# Reading a nanobody interface on a bacterial regulator

The target is a helix-turn-helix transcriptional regulator from Aromatoleum, possibly just one domain of it.

Target sequence: MDTAMHEAATSKVITLSPQAEAAIVFWSAPMDSMHTAQTVCAVTGMAFNTLTNWRSQGEGPKSVRRGGRAYYRKSDVLAWMQGE

Starting nanobody: QVQLVETGGGLVQAGGSLRLSCAASGRTIRRFSMAWFRQAPGTEREFVALIRWDGDTAYADSVKGRFVISRDNDKNMAYLQMNSLKSEDTAIYYCGASRIQNLDISAEALGIFYWGQGTQVTVSS

Backbone model:
Amino acid sequence: MDTAMHEAATSKVITLSPQAEAAIVFWSAPMDSMHTAQTVCAVTGMAFNTLTNWRSQGEGPKSVRRGGRAYYRKSDVLAWMQGE
Amino acid sequence: QVQLVETGGGLVQAGGSLRLSCAASGRTIRRFSMAWFRQAPGTEREFVALIRWDGDTAYADSVKGRFVISRDNDKNMAYLQMNSLKSEDTAIYYCGASRIQNLDISAEALGIFYWGQGTQVTVSS
């Protein structure tokens, strides 16, 4: 495999949006990994206010609060996306 | 937990119209995205249309302007109105559902969707 051409093609030279980068990190992370609301929005396509509003209605992925911020376990996000 | 049943497929002449229906059961679709994919023999399943929980839509370029996806949350139904049909539209059409709200569905996300068994659409010249 041509390393120079593939490093340019497979390197991080291709600029991804912050949302695309967050989604790649999420999908490659372990099932017990913890993610920010920003990452959850990137992966699910939910706007931040939609995520917040749905949570107040008892909907959306389960979250854990740490230091006044919500964090989401990958397995809980996946379960929610499947409608579990 | 969500079962999807497609209906409305059949044989139609080129230039004609057909409306597919997708009946969901087990859960309300109110917070789900609904999608249509299709598969012709010897090909991979390809994206046709998607409608978000809030009504935003996306279409494949090959169907844009001819197909219209819609939903009726009270009846727990999604629809695909297909106009100006071409022989290239011949395929099995599958209804899909998930809570993913992206208009651009990634390959990883396809495994998240619930799928129906499909309905055949055949367009003759």

The site spans target Trp27, the stretch from Val43 to Met46, a patch around Trp54 and Glu59, and the C-terminal residues through Glu84. Numbering is sequential along each chain, without an antibody scheme. All structures and binding effects here are computed, and none has been measured.

Each variant is built from and compared with the current lead, initially the starting nanobody. Mutations are always in the binder.

## 1. Position 102

In CDR3, Asn102 shares a backbone hydrogen bond with target Thr44. What happens with tyrosine in its place?

Prediction: Affinity is lower, and no reliable binding geometry emerges. Tyrosine has the same backbone groups, so its bulk may be disturbing the loop.

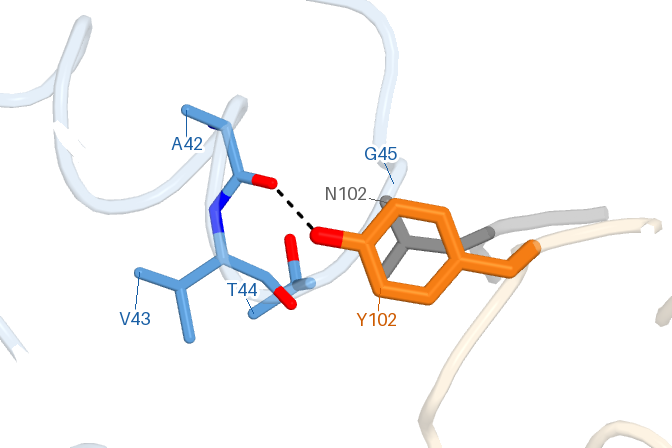
Tyrosine (orange) in place of Asn102 (gray), with target Ala42 to Gly45 (blue). These views use one predicted model apiece and draw its polar contacts as dashes; the discussion ignores those that don't recur across predictions.

## 2. Positions 52, 53 and 108

Arg52 grazes target Gly45, Trp53 lies against target Thr50 and Trp54, and Glu108 meets target Trp27. How do leucine, phenylalanine and isoleucine fare in their respective places?

Prediction: The trio destabilizes the modelled complex and leaves the binder's placement uncertain. Hydrophobic replacements are no automatic gain, though no single mutation can be blamed.

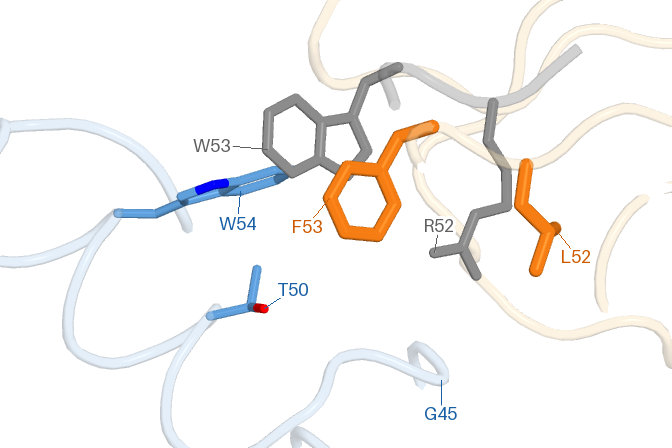
Leucine at 52 and phenylalanine at 53, with target Gly45, Thr50 and Trp54.

## 3. Position 114

Tyr114 rests on target Gln82 and hydrogen-bonds to its backbone and to target Glu84. What does lysine in its place do?

Prediction: Affinity is about the same, and the lead stays. Lysine finds no lasting partner, and some other CDR3 contacts lapse. Binder Phe113 now touches target Gln82 and Gly83, perhaps compensating.

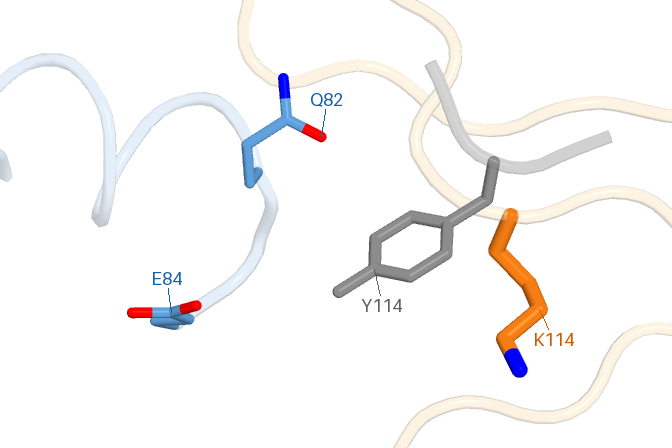
Lysine in place of Tyr114, with target Gln82 and Glu84.

## 4. Positions 53, 99 and 102

Arg99 lies along target Trp80, Met81 and Gly83, pairing backbones with Met81. Trp53 covers target Trp54, and Asn102 bonds to target Thr44. What follows from tyrosine in place of Arg99, arginine in place of Trp53 and phenylalanine in place of Asn102?

Prediction: Affinity falls, with no trustworthy arrangement. Three parts of the interface change together, so the cause is unresolved.

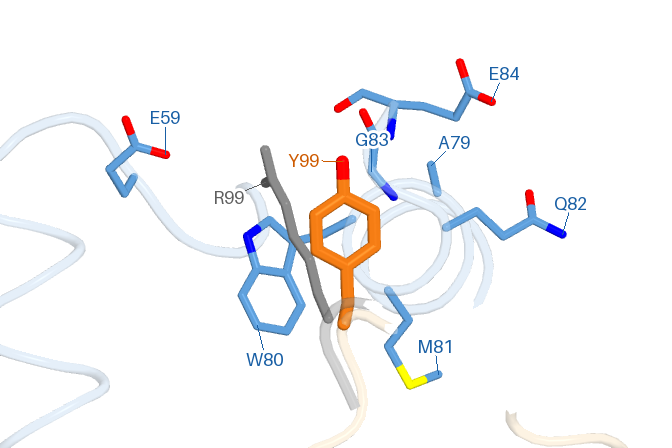
Tyrosine at 99, overlaid on the earlier pose, with target Glu59 and Ala79 to Glu84.

## 5. Positions 27, 31 and 99

Arg27 hydrogen-bonds to the backbone of target Gly83. Arg31 touches target Trp54, hydrogen-bonds to Gln57 and forms a salt bridge with Glu59, while Arg99 contacts target Trp80 and Met81. What if histidine, asparagine and lysine take their respective places?

Prediction: The computed complex is destabilized and poorly defined. Arginine's reach and multiple hydrogen-bond donors may matter at one or more of these positions.

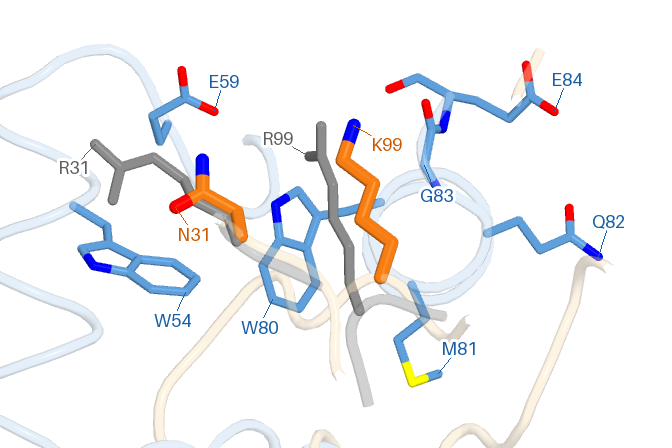
Asparagine at 31 and lysine at 99, overlaid on the earlier pose, with target Trp54, Glu59 and Trp80 to Glu84.

## 6. Positions 29, 31 and 53

Ile29 has no regular target contact, whereas Arg31 and Trp53 both touch target Trp54. How does the binder respond to phenylalanine in place of Ile29, lysine in place of Arg31 and arginine in place of Trp53?

Prediction: Affinity is lower and the docking unclear. Keeping a positive charge at 31 does not secure this combination.

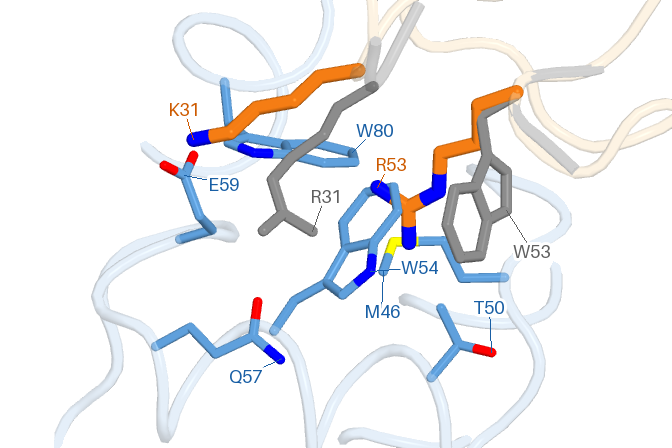
Lysine at 31 and arginine at 53, overlaid on the earlier pose, with target Thr50, Trp54, Gln57 and Glu59.

## 7. Position 27

Arg27, in CDR1, bonds to the backbone of target Gly83. What is the effect of glycine in its place?

Prediction: Affinity hardly moves, and the lead is retained. The contact disappears, suggesting that it contributes little.

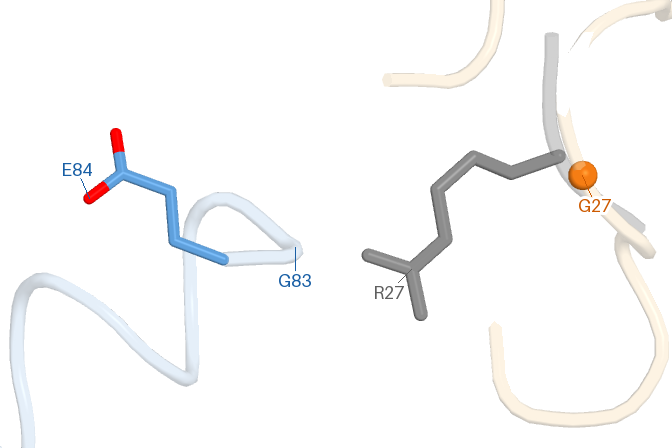
Glycine in place of Arg27, with target Gly83 and Glu84.

## 8. Position 114

What about aspartate in place of Tyr114, which contacts target Gln82 and Glu84?

Prediction: This mutation is expected to destabilize the complex, and no clear binding mode remains. Since lysine is tolerated, repulsion from Glu84 is a likelier cause than loss of the ring.

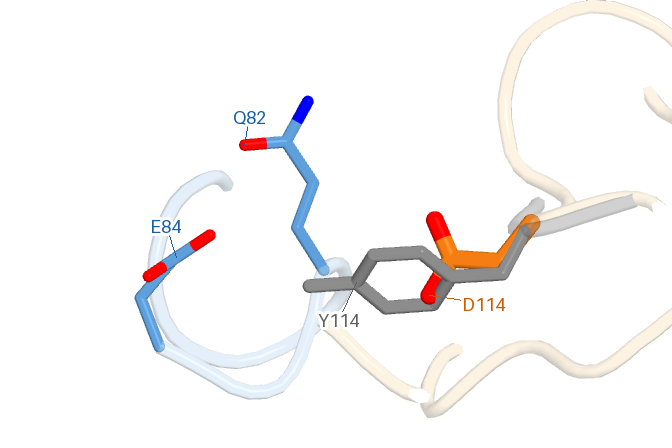
Aspartate at 114, overlaid on the earlier pose, with target Gln82 and Glu84.

## 9. Positions 27, 98 and 114

Arg27 bonds to target Gly83, Ser98 brushes target Met81, and Tyr114 meets target Gln82 and Glu84. What do serine, glycine and threonine do in their respective places?

Prediction: Affinity drops, and the binder's position is unsettled. Position 27 tolerates glycine, so suspicion falls more on the other two mutations.

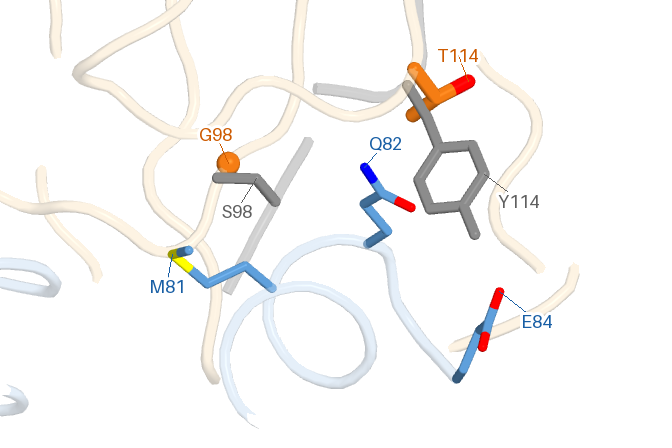
Glycine at 98 and threonine at 114, with target Met81, Gln82 and Glu84.

## 10. Position 53

In CDR2, Trp53 sits against target Thr50 and Trp54. What does arginine in its place do alone?

Prediction: Affinity is lower, without a dependable geometry. A long, charged side chain may fit this patch poorly, which could also contribute to the results for variants 4 and 6.

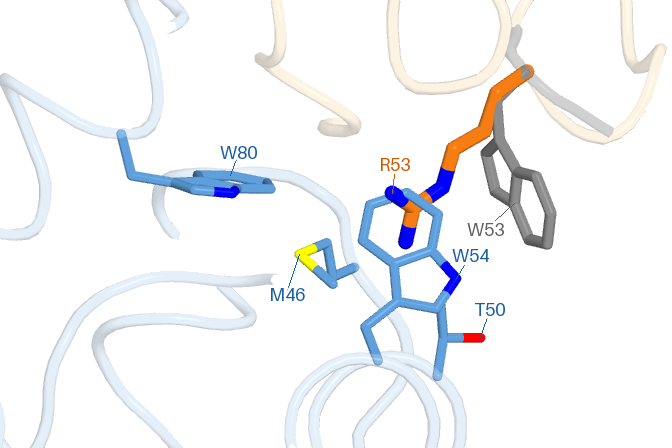
Arginine at 53, overlaid on the earlier pose, with target Met46, Thr50, Trp54 and Trp80.

## 11. Position 27

How does lysine fare in place of Arg27, a hydrogen-bond donor to target Gly83?

Prediction: Affinity is essentially unchanged, so the lead stands. Lysine touches Gly83 without the hydrogen bond, again suggesting a permissive position.

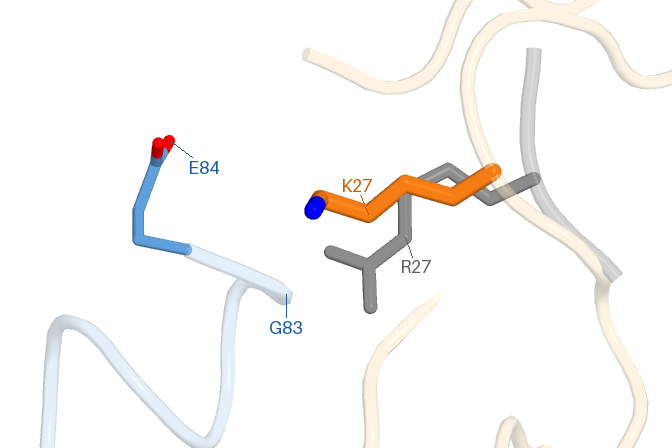
Lysine in place of Arg27, with target Gly83 and Glu84.

## 12. Position 112

Ile112 nestles against target Trp27, Met81 and Gln82. What happens with valine in its place?

Prediction: Affinity is higher, and this variant becomes the current lead. Valine keeps only the Met81 contact, while binder Gln101 gains one with target Met46. A smaller side chain may let CDR3 settle more comfortably.

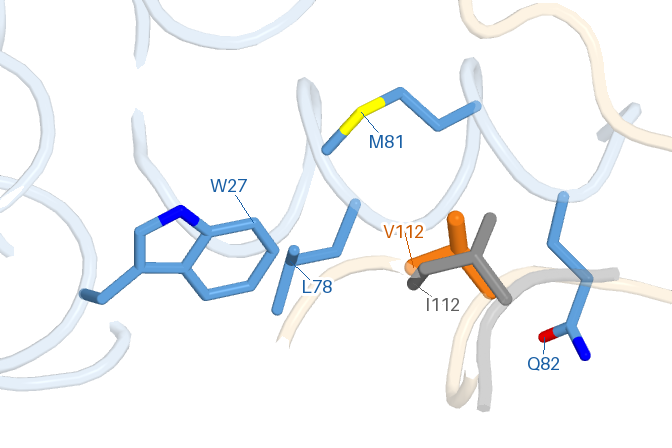
Valine in place of Ile112, with target Trp27, Leu78, Met81 and Gln82.

## 13. Positions 31, 99 and 100

Arg31 pairs with target Glu59, Arg99 lies along target Trp80 and Met81, and Ile100 skims target Thr44 and Met81. What comes of tyrosine, glutamate and lysine in their respective places?

Prediction: Affinity is far lower, with no credible placement. Losing two arginines and adding an acid near target Glu59 and Glu84 could be responsible, but the effects cannot be separated.

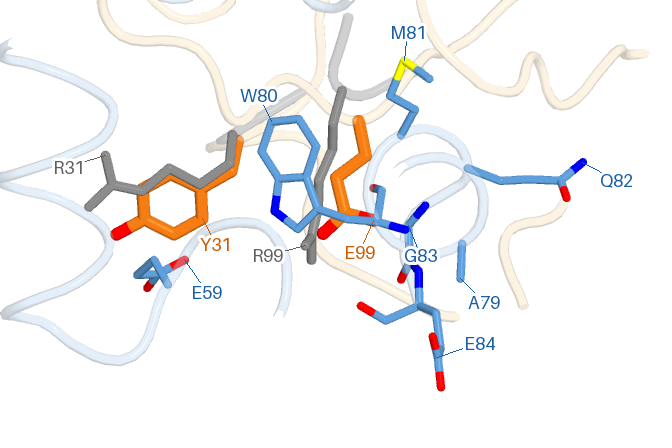
Tyrosine at 31 and glutamate at 99, overlaid on the earlier pose, with target Glu59 and Ala79 to Glu84.

## 14. Position 100

Ile100 only just reaches target Thr44 and Met81. What does tyrosine in its place change?

Prediction: It stabilizes the modelled complex and joins valine 112 in the current lead. The ring lies against Met81, plausibly filling space that isoleucine leaves open. Binder Arg99 gains a hydrogen bond to the backbone of target Trp80, while binder Tyr114 loosens its hold on target Gln82.

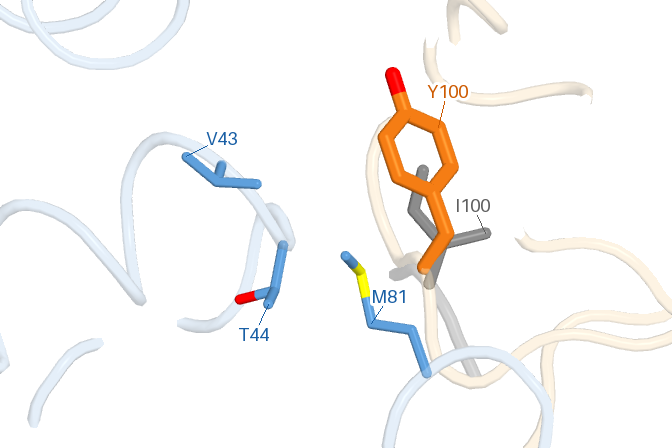
Tyrosine in place of Ile100, with target Val43, Thr44 and Met81.

## 15. Positions 32, 102 and 114

Phe32 touches target Gly83, Asn102 now bonds to the backbone of target Val43, and Tyr114 grazes target Gln82. How do tyrosine, threonine and aspartate perform in their respective places?

Prediction: The computed complex is strongly destabilized, its geometry unresolved. Aspartate at 114 is already unfavorable alone in variant 8, though the others may add to the loss.

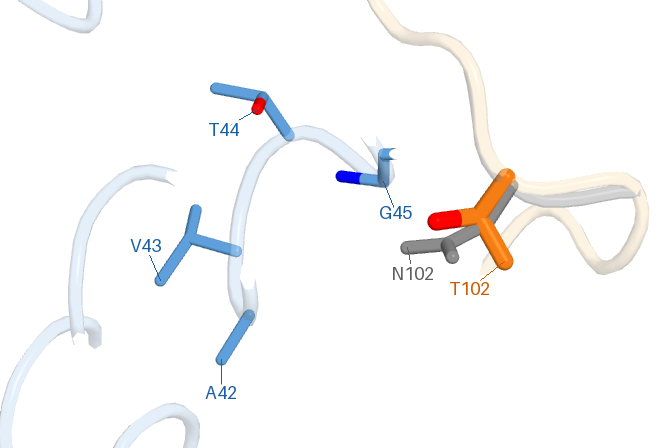
Threonine in place of Asn102, with target Ala42 to Gly45.

## 16. Positions 53, 112 and 114

Trp53 contacts target Thr50 and Trp54, Val112 rests on target Met81, and Tyr114 brushes target Gln82. What results from glutamine, serine and arginine in their respective places?

Prediction: Affinity rises, making this the current lead. The new residues touch target Trp54, Met81 and Gln82, respectively. Binder Gln1 and Val2 now engage the target's C-terminus, although Arg31 loses its salt bridge. Arginine may suit that acidic end, but no mutation earns individual credit.

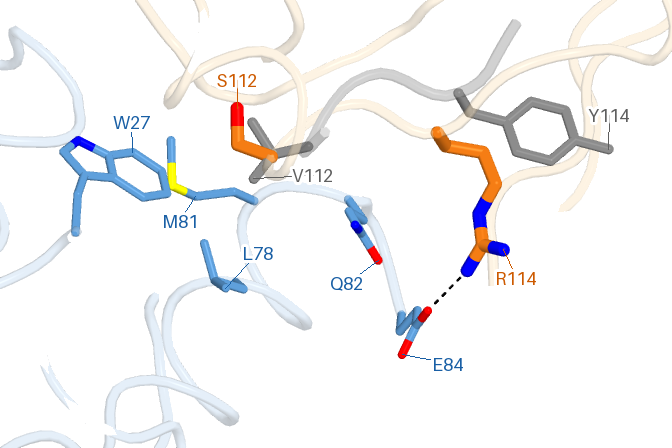
Serine at 112 and arginine at 114, with target Trp27, Met81, Gln82 and Glu84.

## The resulting design

Variant 16 is the overall best, carrying Gln53, Tyr100, Ser112 and Arg114. Its predicted affinity is far higher than the starting nanobody's, with moderate confidence in the interface.

Final sequence: QVQLVETGGGLVQAGGSLRLSCAASGRTIRRFSMAWFRQAPGTEREFVALIRQDGDTAYADSVKGRFVISRDNDKNMAYLQMNSLKSEDTAIYYCGASRYQNLDISAEALGSFRWGQGTQVTVSS

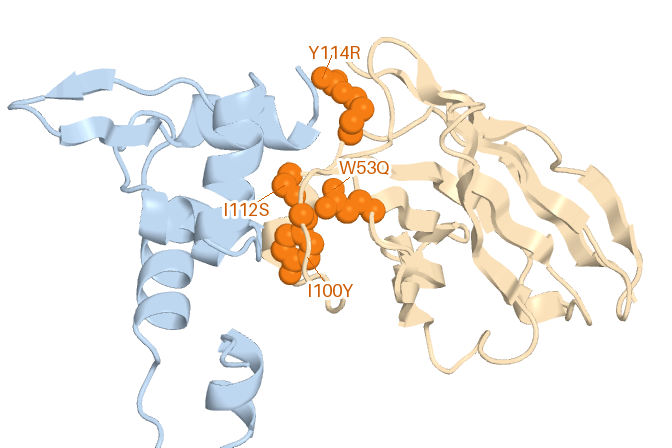
The final complex, with the target pale blue, the binder pale orange and the mutated side chains as orange spheres.

## What the predictions favor

CDR3 carries much of the interface. Binder Arg99 grips target Trp80 and Met81 and finally forms a salt bridge with target Glu59, while binder Gln101 pairs backbones with target Thr44. Around target Met81, the predictions favor an aromatic ring at binder position 100 and a smaller side chain at 112.

Binder Arg31 contacts target Trp54, Gln57 and Glu59. Keeping it and Arg99 is prudent, though neither is mutated alone. Position 53 accommodates tryptophan or, in the final combination, glutamine. Position 114 accepts tyrosine, lysine or, in that same combination, arginine. Position 27 appears permissive.

The predictions argue against aspartate at 114, arginine at 53 and a bulky tyrosine at 102.